Scientist: The target is an acyl-CoA thioesterase from Planctomycetia, possibly a single domain of it.

Target sequence: MLIPVHTEEFEIGPEYLDSMHHVNNTWHVHWMQQVAINHSAILGWDEARYVSRGFAWFVRQHTINYLQQIFAGDTILIDTWVSQMKHVTSIRQYRFRRKSDGAVVATAQTRWGLVDLKTGKPHKVPEDLMKCFIELGEMLPEEFQNGGRS

Starting minibinder: DDDDDDDDDEEDYKEFEKELKRFFKGLMKYYLKLKKEGKTYEEIKEIFKNKSFEELFNLANEFANGAANPVKEDEFGDDFADILDLIKDVFQ

Computed backbone of the complex, before any changes:
């Protein structure tokens, strides 16, 4: 089943805070990785499938925009979707929302490169993976088509 | 937007390939340093497992720029599969 936008919920407990009682800014990357892996797996592209096909996505760049602070007691919803798929690269978008008031507290993107697991060289996005992306794009709600900004 | 994007595809491939070569060169130098220190593969695996992706990138860049010890491709052969296994959690 194709799910163009995947959403996960995170309750912010004390384990996410630094010594100044703010969410440590490095936790955003951990959440991004989790939601990306889970979305890919729901789409039928889990780790086992990537490995059996001989390729996997490699993180080239994260970009994170911190718009509001996140505090203990917040519940954060992270929406994620793939916004671009090129020859060897893809771009995944993330929107962090506070559940209580709907505020967008962060946005992010990850630029990925596909790597051949035997050679360590770039691998062309295969036709079946590209087709999956094209079909997801046809289902993507309008509000997400410009990086999820409103 | 132009009708022909083949040059953009080629440039994107070459840029990513350059990034990957530098990354693997640096990680191989670091791995070989740990082996020279007498660490077992399991010890090295635990060291890599406990590093964030940012830490791995920083290590790779540091060792790729490191003075005076170029690593030859034939010295990489048997160890390249180890490197890929050690960093598999970086891949998605």
């Amino acid at each position: 089943m194709l799910i163009p936008v995947h959403t996960e919920e995170f309750e912010i407990g004390p384990e996410y805070l630094d010594s100044m009682h703010h969410v440590n800014n490095t936790w955003h990357v951990h959440w991004m990785q989790q939601v990306a892996i889970n979305h890919s797996a729901i789409l039928g592209w889990d780790e086992a499938r990537y490995v059996s096909r001989g390729f996997a996505w490699f993180v080239r760049q994260h970009t994170i925009n911190y718009l509001q602070q996140i505090f203990a007691g917040d519940t954060i919803l992270i929406d994620t979707w793939v916004s671009q798929m090129k020859h060897v690269t893809s771009i995944r978008q993330y929107r962090f929302r506070r559940k209580s008031d709907g505020a967008v507290v962060a946005t992010a993107q990850t630029r990925w490169g596909l790597v051949d697991l035997k050679t360590g060289k770039p691998h062309k996005v295969p036709e079946d993976l590209m087709k999956c992306f094209i079909e997801l794009g046809e289902m993507l709600p309008e509000e997400f088509q410009n990086g999820g900004r409103s | 937007d132009d009708d022909d994007d083949d040059d953009d595809d080629e440039e994107d491939y070459k840029e990513f390939e350059k990034e990957l070569k530098r990354f693997f060169k640096g990680l191989m130098k670091y791995y070989l340093k740990l082996k020279k220190e007498g660490k077992t593969y399991e010890e090295i695996k635990e060291i890599f497992k406990n590093k964030s992706f940012e830490e791995l990138f920083n290590l790779a860049n540091e060792f790729a720029n490191g003075a005076a010890n170029p690593v030859k491709e034939d010295e990489f052969g048997d160890d390249f599969a180890d490197i890929l296994d050690l960093i598999k959690d970086v891949f998605q």

Colleague: All structures and effects on binding here are computed predictions, not measurements.

Scientist: Should I expect F16D+Q92F in the binder to boost binding?

Colleague: No, expect a steep decline, with no reliable pose. In the starting design, binder Phe16 lies against the target's Phe58, Arg60, Val88, Gly113, Leu114, Val115 and Pro122. Binder Gln92 touches target Ile37 and Trp112 and forms a backbone hydrogen bond with Trp57. A charged aspartate probably suits that largely nonpolar patch poorly, but either mutation could be responsible.

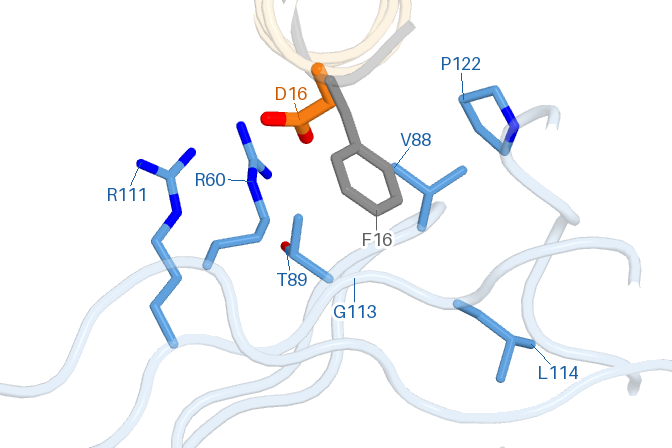
F16D laid onto the earlier pose near target Arg60, Val88 and Pro122, with the old side chain gray, the new one orange and target residues blue. Throughout, dashed lines are the polar contacts of just the one model drawn; the discussion ignores those that don't recur across predictions.

Scientist: How does predicted affinity change with Y13W?

Colleague: It holds about steady. Binder Tyr13 touches target Pro122, and the larger tryptophan also reaches His87, Val88, His123 and Lys124. The added contact brings no evident benefit, so the starting sequence remains the working design.

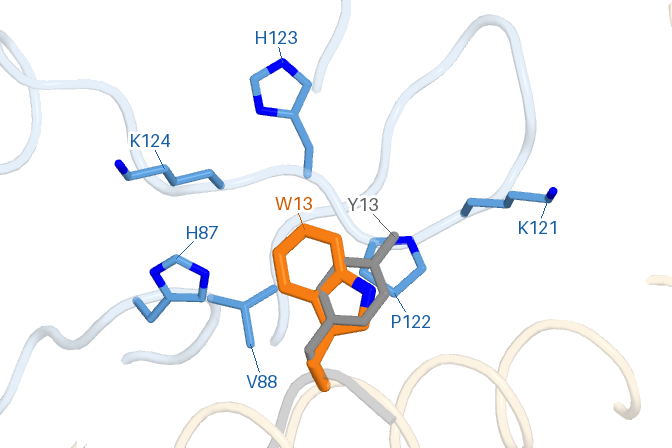
Y13W beside target His87, Val88, Pro122, His123 and Lys124.

Scientist: Does F24M gain or lose affinity relative to the working design?

Colleague: Neither, in the prediction, so it is not kept. Binder Phe24 rests on target Gly120, while methionine finds no lasting partner. Binder Asp12 also trades its salt bridge with target Arg60 for contacts with Lys86 and His87. The ring's contact with Gly120 seems dispensable.

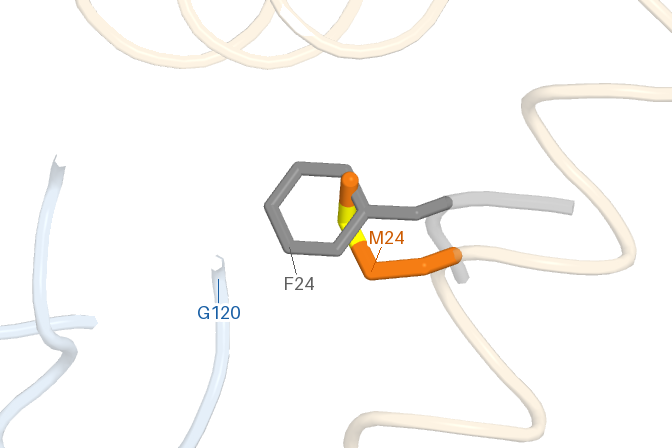
F24M near target Gly120.

Scientist: Is D5L+D9T likely to strengthen binding?

Colleague: Yes, a boost is likely, and this becomes the working design. Binder Asp5, in the N-terminal loop, has no stable target contact, whereas leucine settles against target His87. In the first helix, Thr9 touches that histidine as Asp9 did. The added nonpolar contact may help, as may trimming charge from a very acidic stretch, but this variant cannot separate the mutations.

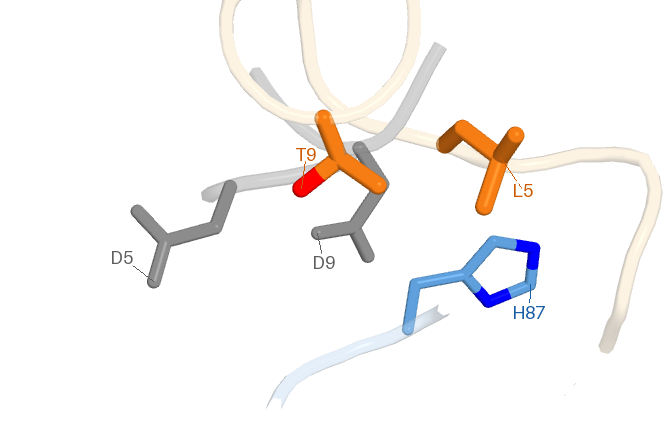
D5L+D9T beside target His87.

Scientist: Describe the change in predicted affinity from Y13L.

Colleague: There is essentially none, and tyrosine stays. In the working design, binder Tyr13 contacts target Val88 and Pro122, and leucine does the same. Given the tryptophan result, a sizeable hydrophobic side chain seems sufficient, aromatic or not.

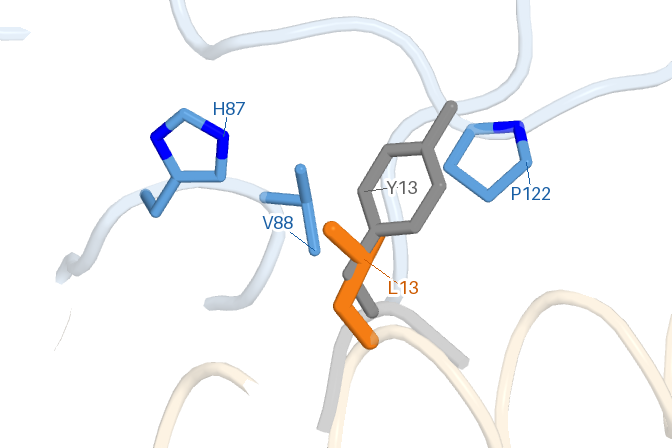
Y13L near target His87, Val88 and Pro122.

Scientist: Does the Y13S+L20I variant lose or gain affinity?

Colleague: It is predicted to lose a great deal. The small serine only grazes target Val88 and Pro122. Binder Leu20, in the first helix, contacts target Phe58, Val115, Lys121 and Pro122, while isoleucine gives up Phe58 and picks up Gly120. Binder Phe16 and Phe57 also lose target Phe58, although Phe24 gains it. Disturbed packing around that ring is a plausible cause, but the serine may contribute too.

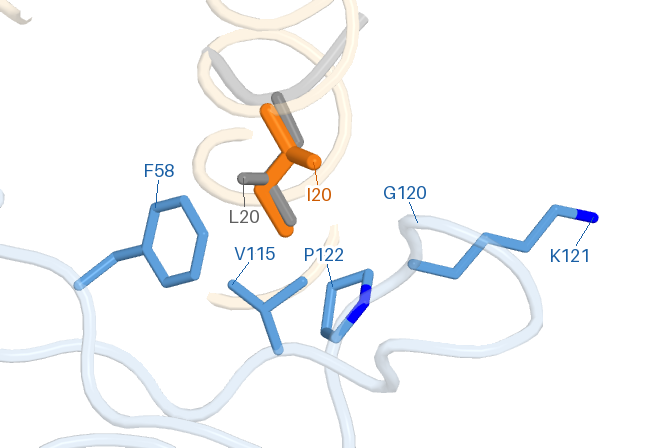
L20I among target Phe58, Val115, Gly120, Lys121 and Pro122.

Scientist: Should I expect tighter binding from F16E+F24Y?

Colleague: No, expect a large decline. Binder Glu16 forms salt bridges with target Arg60 and Arg111, but abandons the phenylalanine's contacts with Phe58, Gly113, Leu114 and Val115. Binder Asp12 loses its own bridges to those arginines. Binder Tyr24 stays on target Gly120 and adds a hydrogen bond to its backbone. I suspect the glutamate merely displaces existing charge pairs while sacrificing nonpolar packing, though it is not tested alone.

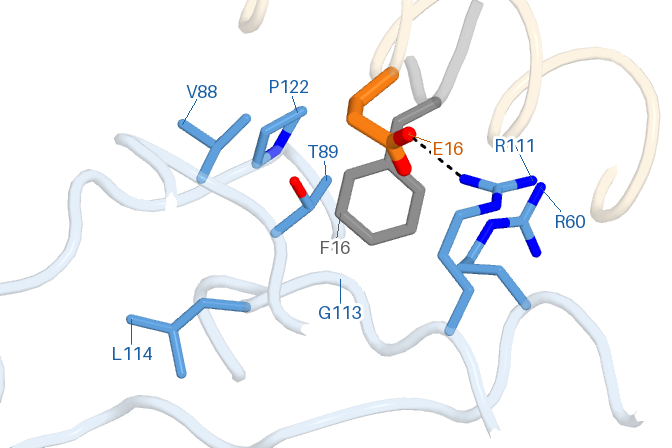
F16E near target Arg60, Val88, Thr89, Arg111 and Pro122.

Scientist: What happens to predicted affinity with F16R+F24P?

Colleague: It falls sharply, and no dependable pose emerges. Arginine would replace binder Phe16's packing with a positive charge near target Arg60 and Arg111. Proline removes the ring that rests on target Gly120 and could distort the binder's first helix. Either might be enough.

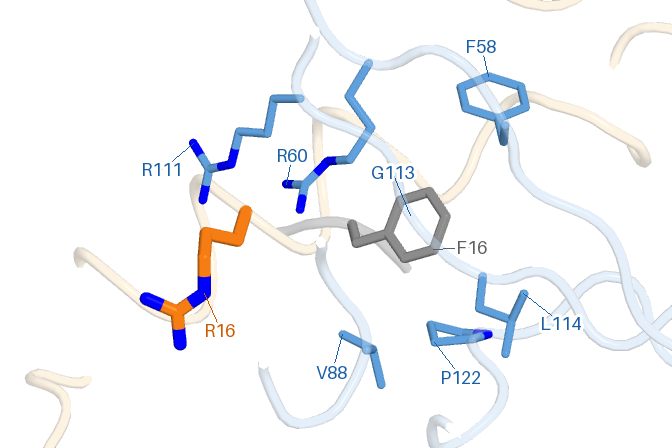
F16R laid onto the earlier pose near target Phe58, Arg60, Arg111 and Pro122.

Scientist: Does F91L come out ahead of the working design or behind it?

Colleague: Ahead in predicted affinity, so it is carried forward. In the binder's C-terminal loop, Phe91 touches target Ala56, Phe58 and Leu117, and leucine keeps Ala56 and Phe58. Neighbouring binder Gln92 now touches target Ala36 and hydrogen bonds to its backbone. The smaller hydrophobic side chain may let the tail seat more comfortably.

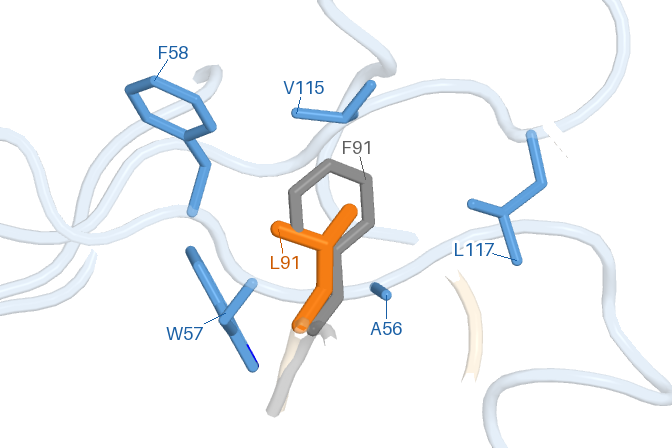
F91L beside target Ala56, Trp57, Phe58, Val115 and Leu117.

Scientist: Would you expect D89G to improve binding?

Colleague: No, expect little change, so it is not adopted. Binder Asp89, in the fourth helix, sits near the like-charged target Glu47, which glycine hardly touches. That should relieve repulsion, but binder Gln92 also loses target Ala36. The effects may cancel, or both may be minor.

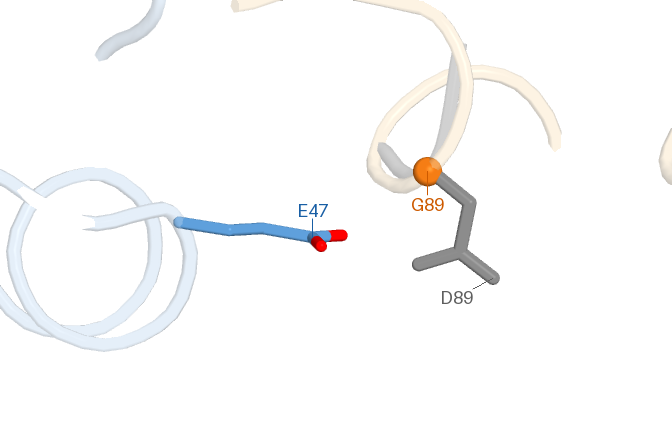
D89G near target Glu47.

Scientist: How does predicted affinity respond to D1S+T9E?

Colleague: It stays about level, and neither mutation is kept. Binder Asp1 only brushes target Lys124, and serine makes no lasting contact. Binder Glu9 lies against target His87 just as threonine does. An acid appears acceptable at position 9, which hints that Leu5 matters more in the earlier gain.

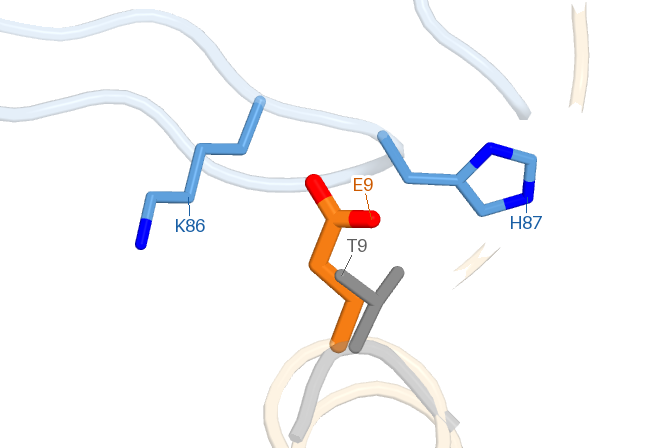
T9E beside target Lys86 and His87.

Scientist: Is L20G+L91K a gain or a loss?

Colleague: A large predicted loss, with no trustworthy pose. Glycine removes binder Leu20's packing against target Phe58, Val115, Lys121 and Pro122, and tends to destabilize helices. Lysine brings a charge to where binder Leu91 meets target Ala56 and Phe58. Both plausibly hurt, and their shares are unknown.

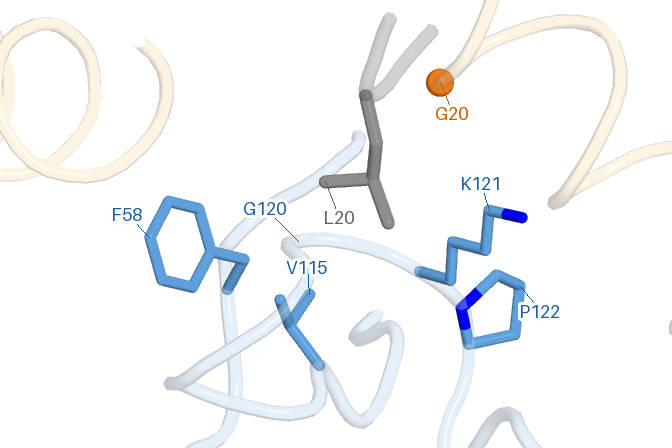
L20G near target Phe58, Val115, Lys121 and Pro122.

Scientist: Should I expect a boost from L20F?

Colleague: No, expect a steep drop. The new ring keeps leucine's contacts with target Phe58 and Val115 and adds Gly120, but loses Lys121 and Pro122. Binder Phe16 and Phe23 both come off target Phe58, and Phe16 also leaves Leu114. New contacts elsewhere, including a salt bridge from binder Lys88 to target Glu47, do not compensate. Position 20 seems to need leucine's shape as well as its hydrophobicity.

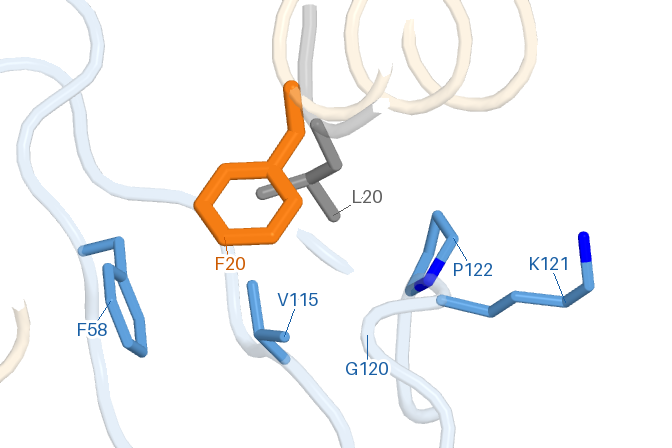
L20F among target Phe58, Val115, Gly120, Lys121 and Pro122.

Scientist: Describe what D1N does to predicted affinity.

Colleague: It holds roughly steady, so aspartate stays. The binder's faint contact with target Lys124 disappears, suggesting that it matters little. Binder Gln92 again loses target Ala36, so that contact alone probably does not explain the benefit of F91L.

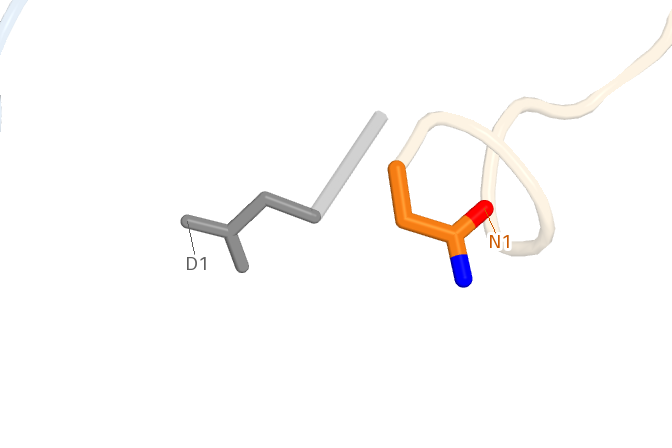
D1N, with the old binder laid onto the new pose and no target residue near enough to draw.

Scientist: Does E17D gain or lose against the working design?

Colleague: Neither is predicted, and it is set aside. Like binder Glu17, the shorter aspartate touches target Pro122, and it adds a salt bridge to Lys121. However, binder Lys21 now lies near that same lysine, perhaps offsetting the attraction, and binder Gln92 loses target Ala36.

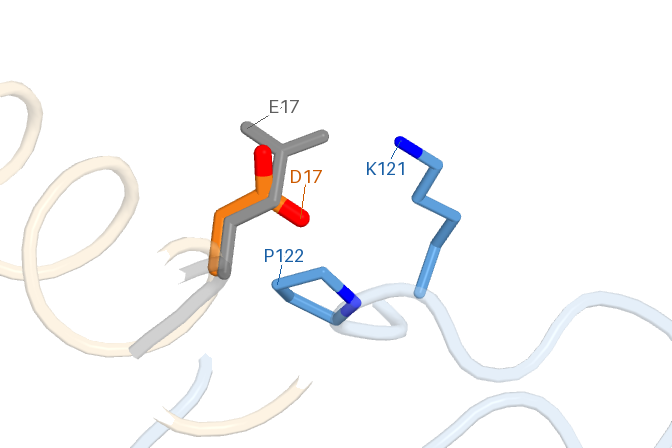
E17D beside target Lys121 and Pro122.

Scientist: Is D12L likely to boost binding?

Colleague: No, expect a decline, so it is not kept. Binder Asp12, in the first helix, forms salt bridges with target Arg60 and Arg111, whereas leucine only skims Lys86, Val88 and Thr89. Binder Phe16 and Phe57 also lose target Phe58, and binder Glu54 loses its hydrogen bond to target Gln33. The acid probably helps hold the helix in position.

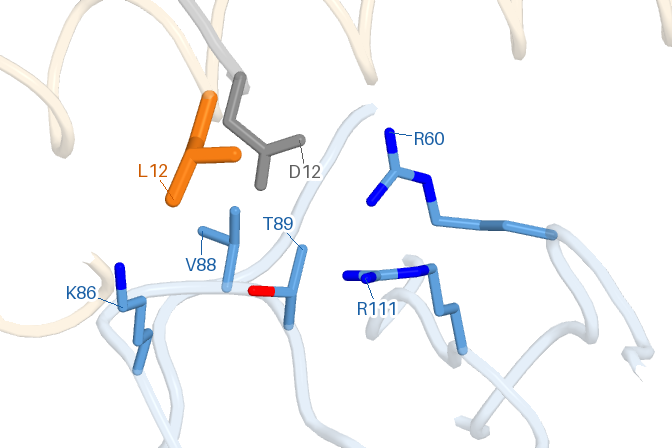
D12L near target Arg60, Lys86, Val88, Thr89 and Arg111.

Scientist: Which design is best overall?

Colleague: The one carrying D5L+D9T+F91L, which has a confidently modelled interface and is predicted to bind better than the start.

Final sequence: DDDDLDDDTEEDYKEFEKELKRFFKGLMKYYLKLKKEGKTYEEIKEIFKNKSFEELFNLANEFANGAANPVKEDEFGDDFADILDLIKDVLQ

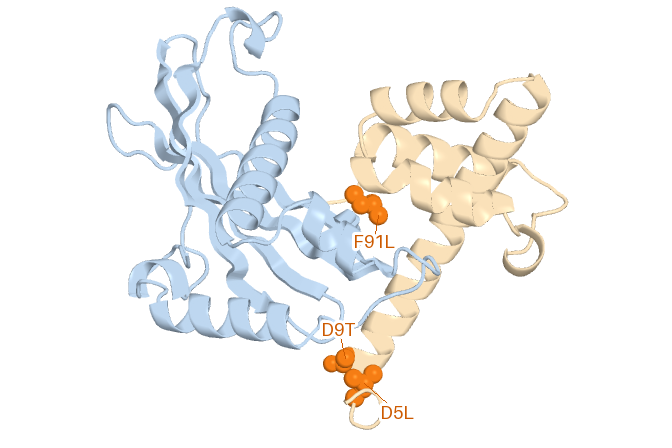
The final complex, with the target pale blue, the binder pale orange and the side chains changed by D5L+D9T+F91L as orange spheres.

Scientist: What does this target want from a binder?

Colleague: The predictions favor well-fitted hydrophobic packing around the target's Phe58, Val115 and Pro122, centred on binder Phe16 and Leu20. Binder Phe23, Phe53 and Phe57 also meet target Phe58, though they are not varied. Alongside, the predictions favor an acid at binder position 12 facing target Arg60 and Arg111, leucine over phenylalanine at 91, and Leu5 with Thr9 against target His87. Binder position 13 accepts tyrosine, tryptophan or leucine, while 1, 17, 24 and 89 tolerate the single changes tried.

The clearest things to avoid are phenylalanine at binder position 20 and leucine at 12. Charges at 16 or 91, serine at 13, isoleucine or glycine at 20 and proline at 24 also look risky, although that evidence comes only from paired mutations.